# Design review: a three-helix minibinder against a Rhodobacterales HPt domain

The target is an HPt domain-containing protein from Rhodobacterales; the sequence used may be one domain of a longer protein. HPt domains pass phosphoryl groups along signalling relays by way of a histidine. The binder is an 87-residue minibinder.

Target sequence: MIDWTRVEELRDEIGADCFDEVVNLFLAEAGDVVTRLRDNPDVSRLAVDLHFLKGGVLNLGFVAVSHLCTEGESLASSGQGDRFDITALVTTYEQSRLAFLTEYQSRLAVRASAG

Starting binder sequence: SELREELAELWELLREAMAEAREEEEEAEPDPDPDGLPEFRRIERMYYLIEFLYRRVMKGPASERLLRILLRLIRRLLARIRRARRQ

Structure prediction before any mutation:
């Protein structure tokens, strides 16, 4: 579900002291995009919104969301953006966010304890 | 502010370094190593993170702490790109 190896790589790059702040910013911005797609879908913005969302979720290891974003970008670029399943994107994002937050503290705190 | 001016200068350097790195990657043969993520893709993922943060910082108010985090990330990625290109 979540690629924790990539999450750990991000934490090492940013520094543990800043990581929570950067994660919170990612989740806030990604959530805003997902909410807009759900509540006011606009096929003409789809490629831009999915490109932006993909950039954020790749760093949080949201593999399934990243895959859906790639599929949606492909559909939009071929004039088939109306075929993209926005509901699947929203559901997958929310499941990934919950999985991430459920394990986030224990997985990263366990590493700190073992040092 | 001075932090924002420094950030804009470093961002332009990063954009140029990344553009050159993309050109080199396009000329390279496909990576035959299926077991790991190529170094260029790791650099590219961090670049998108930095672009995301940069756009947010330049669009509105941002804490001095966030500006300093972004400056550090840009400097680290620049060094990583330059190291990868020398090898």
């Amino acid at each position: 579900m979540i690629d924790w190896t990539r999450v750990e790589e991000l934490r090492d790059e940013i520094g543990a002291d800043c990581f929570d702040e950067v994660v919170n910013l990612f989740l806030a911005e990604a959530g805003d995009v997902v909410t807009r797609l759900r509540d006011n879908p606009d096929v003409s913005r789809l490629a831009v919104d999915l490109h932006f969302l993909k950039g954020g979720v790749l760093n949080l290891g949201f593999v399934a969301v990243s895959h859906l974003c790639t599929e949606g970008e492909s559909l939009a670029s071929s004039g088939q953006g109306d075929r993209f399943d926005i509901t699947a994107l929203v559901t997958t994002y929310e499941q990934s966010r919950l999985a991430f937050l459920t394990e986030y503290q224990s997985r990263l705190a366990v590493r700190a304890s073992a040092g | 502010s001075e932090l924002r001016e420094e950030l804009a200068e470093l961002w332009e350097l990063l954009r140029e370094a990344m553009a050159e790195a993309r050109e080199e990657e396009e000329e390279a043969e496909p990576d035959p190593d299926p077991d790991g993520l190529p170094e260029f893709r790791r650099i590219e993922r961090m670049y998108y993170l930095i672009e995301f943060l940069y756009r947010r910082v330049m669009k509105g108010p941002a804490s001095e702490r966030l500006l300093r985090i972004l400056l550090r990330l840009i400097r680290r990625l620049l060094a990583r790109i330059r190291r990868a290109r020398r090898q």

The site is a helical surface with two characters. Leu10, Ile14, Leu25, Phe26, Phe52 and Leu53 of the target offer greasy contact, while Glu13, Asp17, Glu21, Glu29 and Asp32 make much of the surroundings acidic. Target residues Arg6, His51 and Asn59 add polar features. The binder covers this surface with its second and third helices. In the starting model, binder Leu49 and Phe52 supply hydrophobic contact, and several arginines reach acidic side chains or backbone.

All structures and binding effects described here are computed, not measured. Each variant is compared with the template, the running best design, and a change enters the template only if its variant is predicted to bind better.

## 1. R72P

The R72P variant is predicted to be harmless, and the template stays as it is. Arg72 sits on the binder's third helix, where its side chain hydrogen-bonds to the backbone of target Ile14. Proline cannot make that bond and has no steady contact with the target. The likely reading is that this single hydrogen bond contributes little. Proline often disturbs helices, so a neutral prediction is no general licence to place it in one.

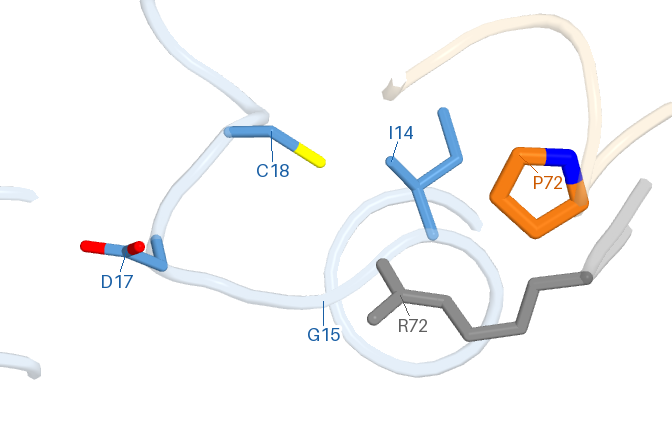
Close-up of R72P, old side chain gray and new one orange, with target residues Ile14, Gly15, Asp17 and Cys18 in blue. The close-ups each come from a single predicted structure, whose polar contacts are dashed; the text counts only contacts that most of the models share.

## 2. R45Y

R45Y is expected neither to enhance nor to reduce affinity, so the template is kept. Arg45, on the second helix, lies against target Arg6, a pairing of like charges, while its backbone hydrogen-bonds to target Asn59. Tyrosine keeps the backbone bond and rests on target Leu58 instead. Elsewhere, binder Glu51 gains contact with target Phe52. Relief from the like charge may be offset by the lost packing on Arg6.

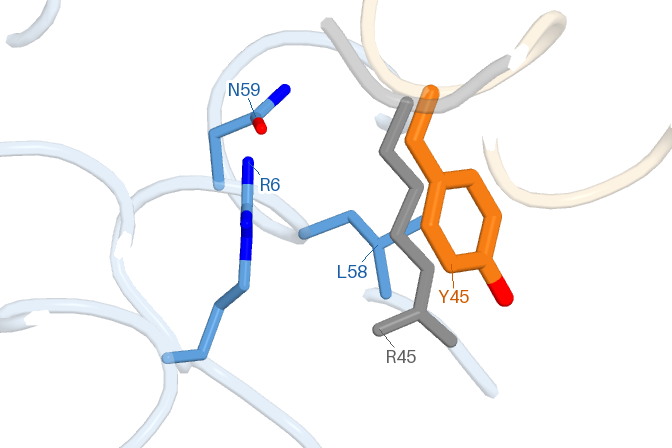
Close-up of R45Y with target residues Arg6, Leu58 and Asn59.

## 3. R45E

With R45E, the variant is expected to bind about as well as the template, which is retained. The change reverses the charge at position 45, and glutamate forms a salt bridge with target Arg6 where arginine faced a like charge. The backbone hydrogen bond to target Asn59 disappears, however. One contact may simply pay for the other. Together with R45Y, this suggests a position that tolerates very different side chains.

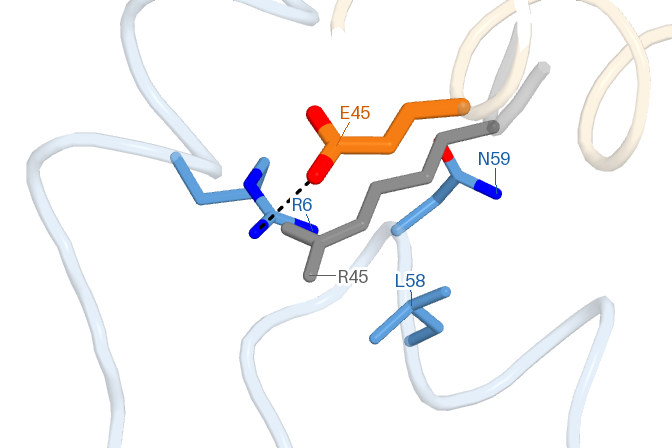
Close-up of R45E with target residues Arg6, Leu58 and Asn59.

## 4. R72K

R72K is predicted to be harmless, with no gain to carry forward. Lysine keeps the positive charge of Arg72 but loses the hydrogen bond to the backbone of target Ile14, and it finds no steady contact in exchange. As with R72P, the missing bond appears to cost little.

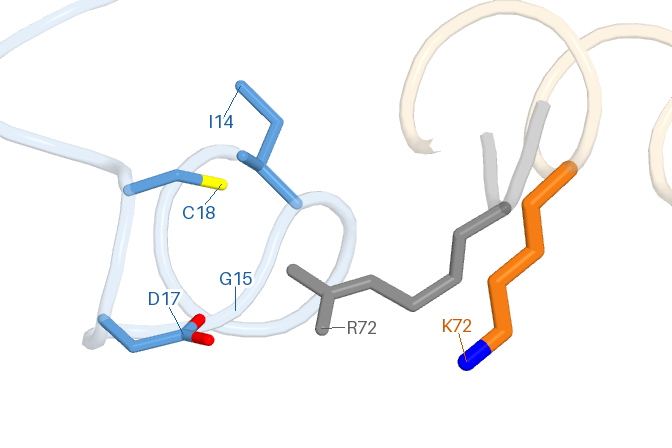
Close-up of R72K with target residues Ile14, Gly15, Asp17 and Cys18.

## 5. R65K

The R65K variant is expected to be neither a stronger nor a weaker binder, and the template does not change. Arg65, on the third helix, forms a salt bridge with target Glu21 and hydrogen-bonds to the backbone of target Asp17. Lysine has the same charge, yet neither contact survives in the model. The unchanged prediction suggests that these contacts add little here, however attractive they look.

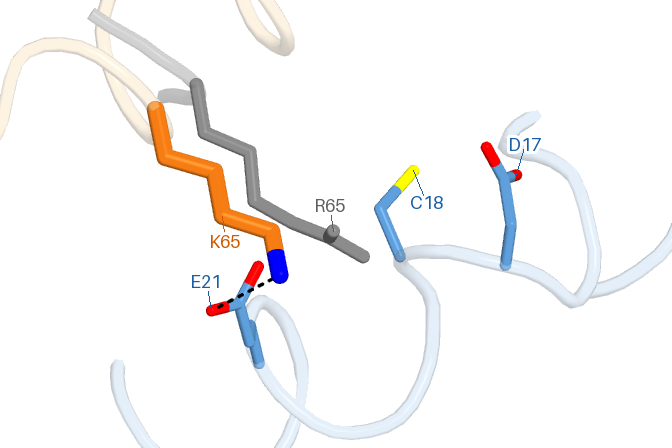
Close-up of R65K with target residues Asp17, Cys18 and Glu21.

## 6. L37F

L37F is predicted to make no real difference, leaving the template in place. Leu37 lies at the start of the second helix and only grazes target Arg6. Phenylalanine is larger and aromatic, but it has no steady contact with the target. With so little interface at this position before or after, a neutral result is unsurprising.

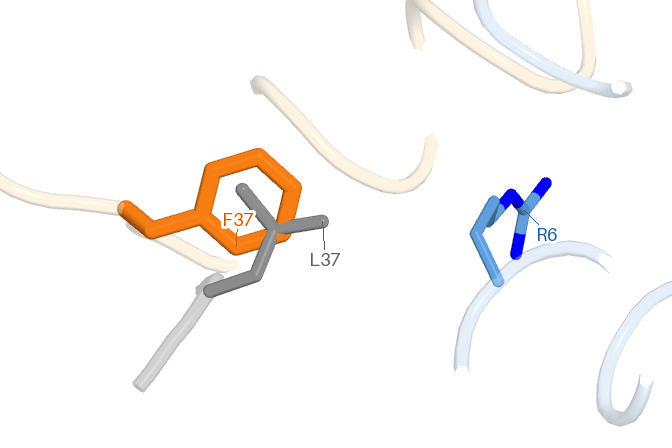
Close-up of L37F with target residue Arg6.

## 7. L66S

L66S is expected to enhance affinity by a large margin, and serine at 66 joins the template. Leu66, on the third helix, packs on target Leu25. Serine gives up that greasy contact and hydrogen-bonds to target Glu21. In the same model, binder Tyr48 gains a hydrogen bond to target His51, Leu49 reaches target Val22 and Glu51 touches target Phe52, while Arg72 loses its bond to the backbone of Ile14. A small polar side chain probably suits the neighbourhood of Glu21 better than leucine does, though one hydrogen bond hardly accounts for so large an effect.

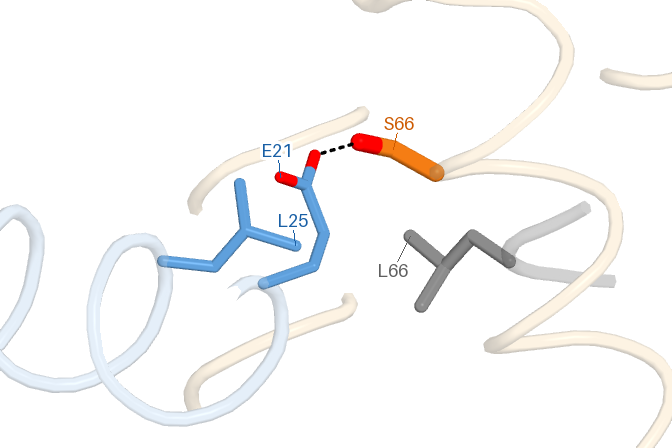
Close-up of L66S with target residues Glu21 and Leu25.

## 8. R56N

Against the updated template, R56N is predicted to be strongly harmful and is not adopted. Arg56, on the second helix, packs on target Leu25, Ala28 and Glu29, forms salt bridges with Glu29 and Asp32, and hydrogen-bonds to the backbone of Ala28. Asparagine, shorter and uncharged, keeps only packing on Glu29. The hydrogen bonds from binder Arg65 to the Asp17 backbone and from Ser66 to Glu21 are also lost. The likely cause is the loss of a long, positive side chain facing acidic residues.

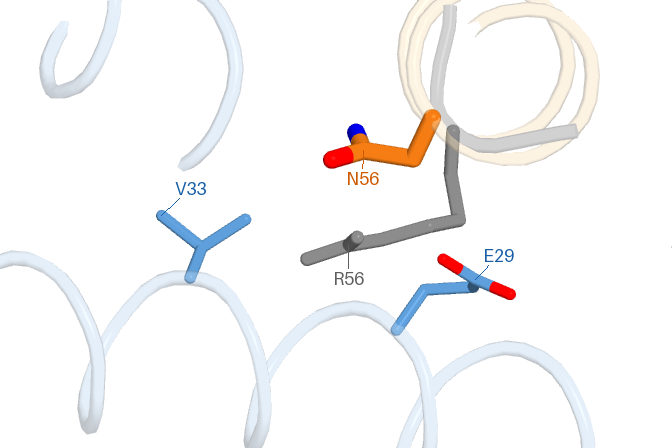
Close-up of R56N, the old binder laid onto the new pose, with target residues Glu29 and Val33.

## 9. L53F

L53F is expected to reduce affinity sharply, so leucine stays at 53. On the second helix, Leu53 packs against target Val22, Leu25 and Phe26. Phenylalanine still meets Val22 and Leu25 but loses Phe26, and binder Val57 no longer touches Leu25. Arg45 gains packing on target Asn59, which evidently does not compensate in the prediction. The larger ring probably fits this greasy patch less well than leucine.

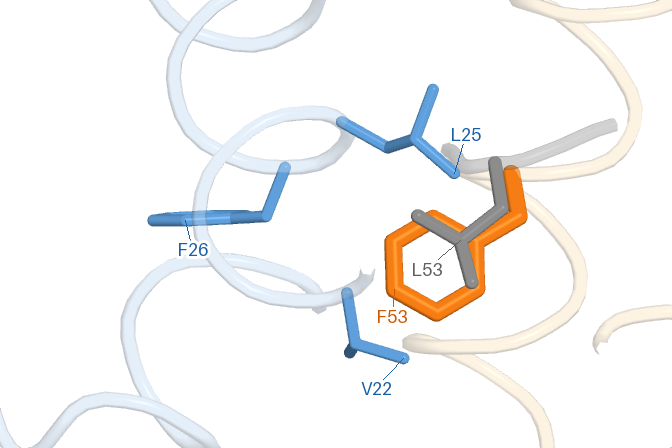
Close-up of L53F with target residues Val22, Leu25 and Phe26.

## 10. M46R

The M46R variant is expected to be a plainly stronger binder, and arginine at 46 is carried forward beside Ser66. Met46, on the second helix, packs on target Glu13 without answering its charge. Arginine packs on both Leu10 and Glu13, forms a salt bridge with Glu13 and hydrogen-bonds to Asn59. Binder Arg45 and Leu49 also gain contact with Asn59. Placing a positive charge beside an acidic residue is the most likely source of the gain.

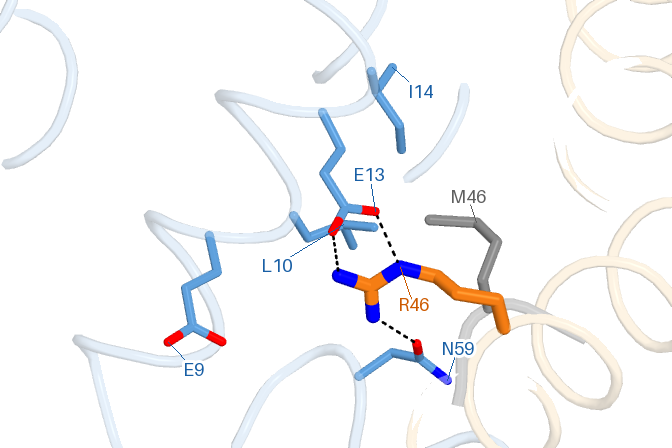
Close-up of M46R with target residues Glu9, Leu10, Glu13, Ile14 and Asn59.

## 11. F52L

F52L is predicted to be severely harmful, and the template keeps its phenylalanine. Binder Phe52, on the second helix, packs on target Phe26, Glu29, Ala30, Phe52, Leu53 and Gly56. Leucine retains only Phe26, Glu29 and Phe52, and binder Tyr48 also loses its contact with target Phe52. Leucine is greasy too, so the probable shortfall is in size and aromatic surface.

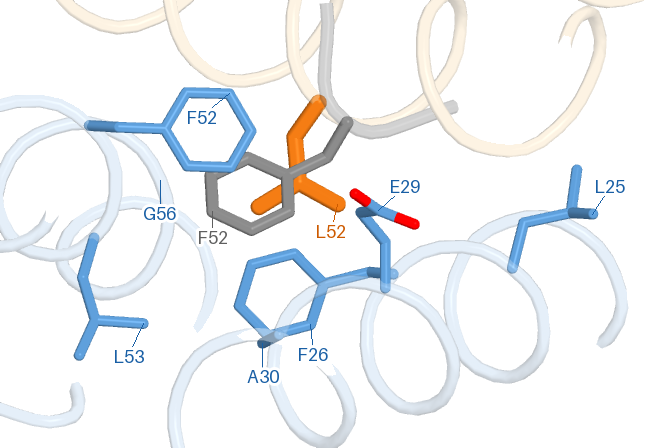
Close-up of F52L with target residues Leu25, Phe26, Glu29, Ala30, Phe52, Leu53 and Gly56.

## 12. K59R

For K59R, the predicted effect on affinity is negligible, and the template stands. Lys59, on the second helix, forms salt bridges with target Glu29 and Asp32, and arginine forms both as well. It also comes near the like charge of target Arg36, while binder Arg55 loses its salt bridge with Glu29 and Arg45 its packing on Asn59. Keeping the positive charge probably preserves what matters at this position.

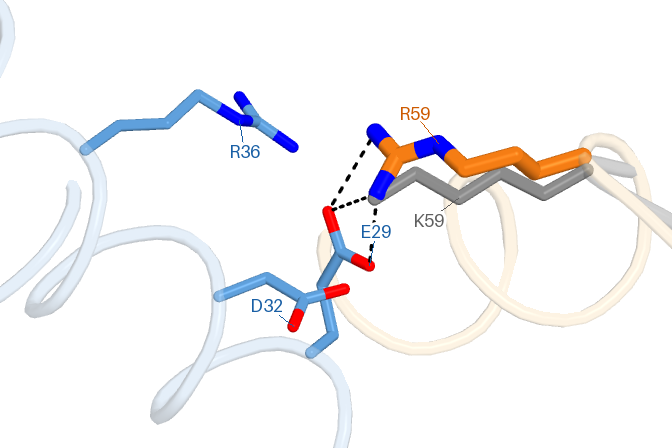
Close-up of K59R with target residues Glu29, Asp32 and Arg36.

## 13. A19N

A19N is predicted to be harmless and is not carried forward. Position 19 is on the first helix, and neither alanine nor asparagine has a steady contact with the target. The differences lie elsewhere: binder Arg55 comes near the like charge of target Arg36, and Arg45 no longer packs on Asn59. A change this far from the target has little direct means of altering binding.

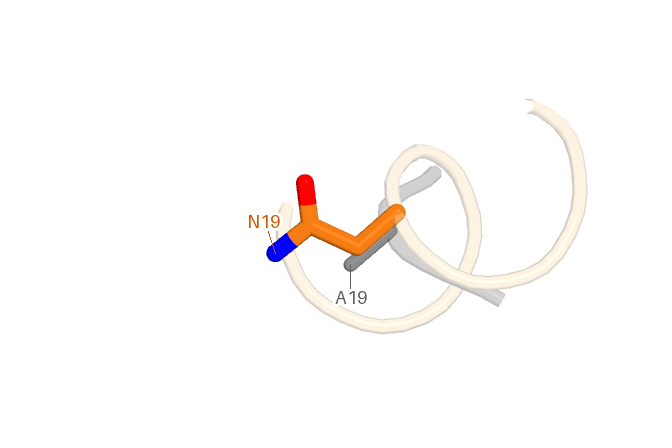
Close-up of A19N, with no target residue close enough to be drawn.

## 14. R65H

R65H is expected to leave affinity essentially unchanged, so Arg65 remains. Histidine loses both the salt bridge with target Glu21 and the hydrogen bond to the Asp17 backbone. Binder Arg56 also loses its salt bridge with Glu29 and its bond to the Ala28 backbone. Since R65K is neutral as well, the contacts of Arg65 itself again look dispensable.

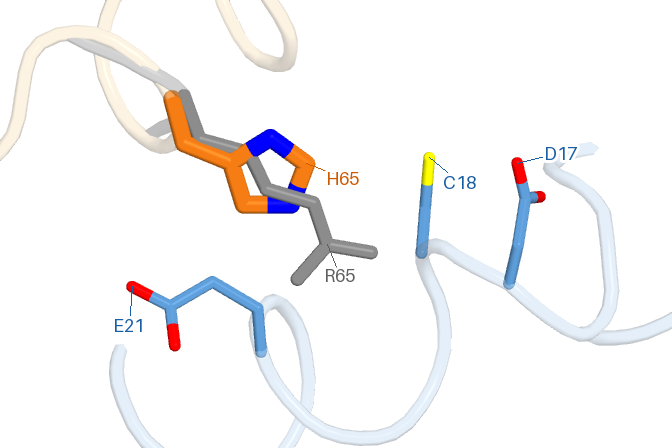
Close-up of R65H with target residues Asp17, Cys18 and Glu21.

## 15. I69L

The I69L variant is expected to match the template, which goes forward unaltered. Ile69, on the third helix, packs on target Cys18 and Glu21; leucine keeps both and adds Val22. Binder Arg56 again loses its salt bridge with Glu29 and its bond to the Ala28 backbone. The two side chains are similar in size and greasiness, which fits a neutral prediction.

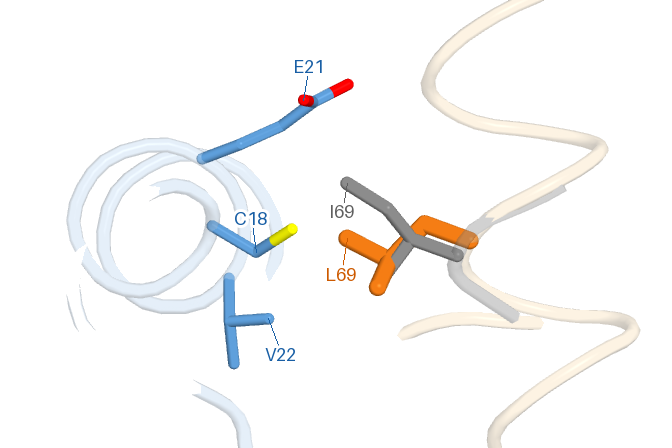
Close-up of I69L with target residues Cys18, Glu21 and Val22.

## 16. E44D

E44D is predicted to be harmless, with no reason to replace the template. Neither glutamate nor the shorter aspartate at position 44, on the second helix, has a steady contact with the target. Charge is conserved, and the only listed difference is that binder Arg45 loses its packing on Asn59.

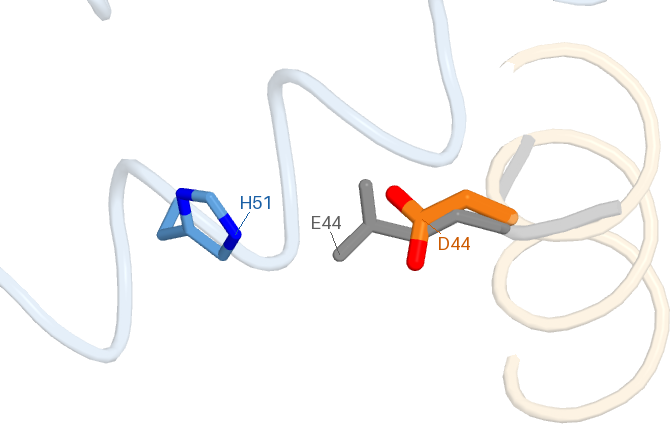
Close-up of E44D with target residue His51.

## 17. R56I

R56I is expected to be a far weaker binder, and Arg56 is kept. Isoleucine still packs on target Leu25 and Glu29, but the salt bridges with Glu29 and Asp32 and the bond to the Ala28 backbone are gone. Binder Tyr48 loses its hydrogen bond to His51 and its packing on Phe52 and Gly55, while Glu51 gains a hydrogen bond to His51. As with R56N, the missing positive charge is the likeliest cause; greasy contact does not replace it.

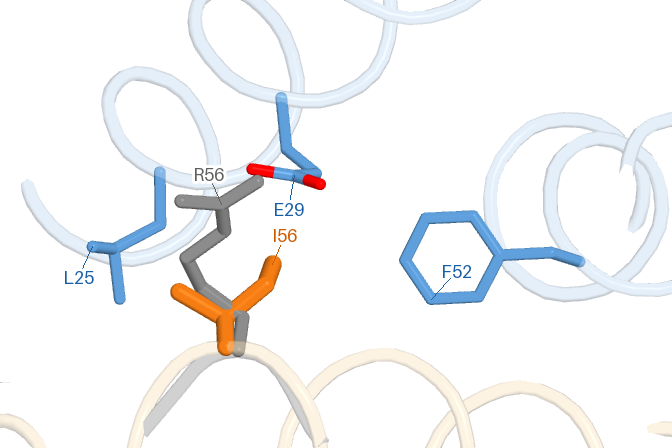
Close-up of R56I, the old binder laid onto the new pose, with target residues Leu25, Glu29 and Phe52.

## The resulting design

The best design overall is the starting binder with L66S+M46R. It is predicted to bind far more strongly than the start, though whether it binds at all remains unknown.

Final binder sequence: SELREELAELWELLREAMAEAREEEEEAEPDPDPDGLPEFRRIERRYYLIEFLYRRVMKGPASERSLRILLRLIRRLLARIRRARRQ

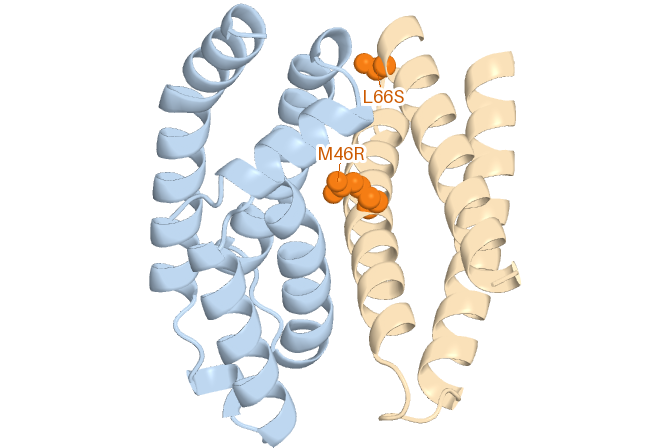
The whole final complex, target pale blue and binder pale orange, with the side chains that differ from the start as orange spheres.

## What this target wants from a binder

The predictions favor a second helix that carries most of the interface, with greasy side chains for the hydrophobic patch and positive ones for its acidic rim. Position 52 wants a large aromatic side chain against target Phe26 and Phe52; leucine is too little. Position 53 favors leucine over phenylalanine, so more bulk is not always better. Position 56 wants arginine: a short polar side chain and a greasy one are both predicted to fail badly. Losing some of Arg56's contacts is nonetheless tolerated in R65H and I69L, so no single bond explains its value.

At position 46, arginine is favored over methionine, probably because it answers Glu13. At position 66, on the third helix, serine beside Glu21 is favored over leucine, although the contacts only partly explain the size of that effect.

Positions 45, 65 and 72 tolerate every change tried, even when salt bridges or hydrogen bonds come or go. A visible polar contact is therefore weak evidence of importance here. The predictions advise against trimming Phe52, enlarging Leu53 or removing the charge of Arg56. Tyr48 and Leu49 also make broad contact, but with no change tried at either, their importance remains open.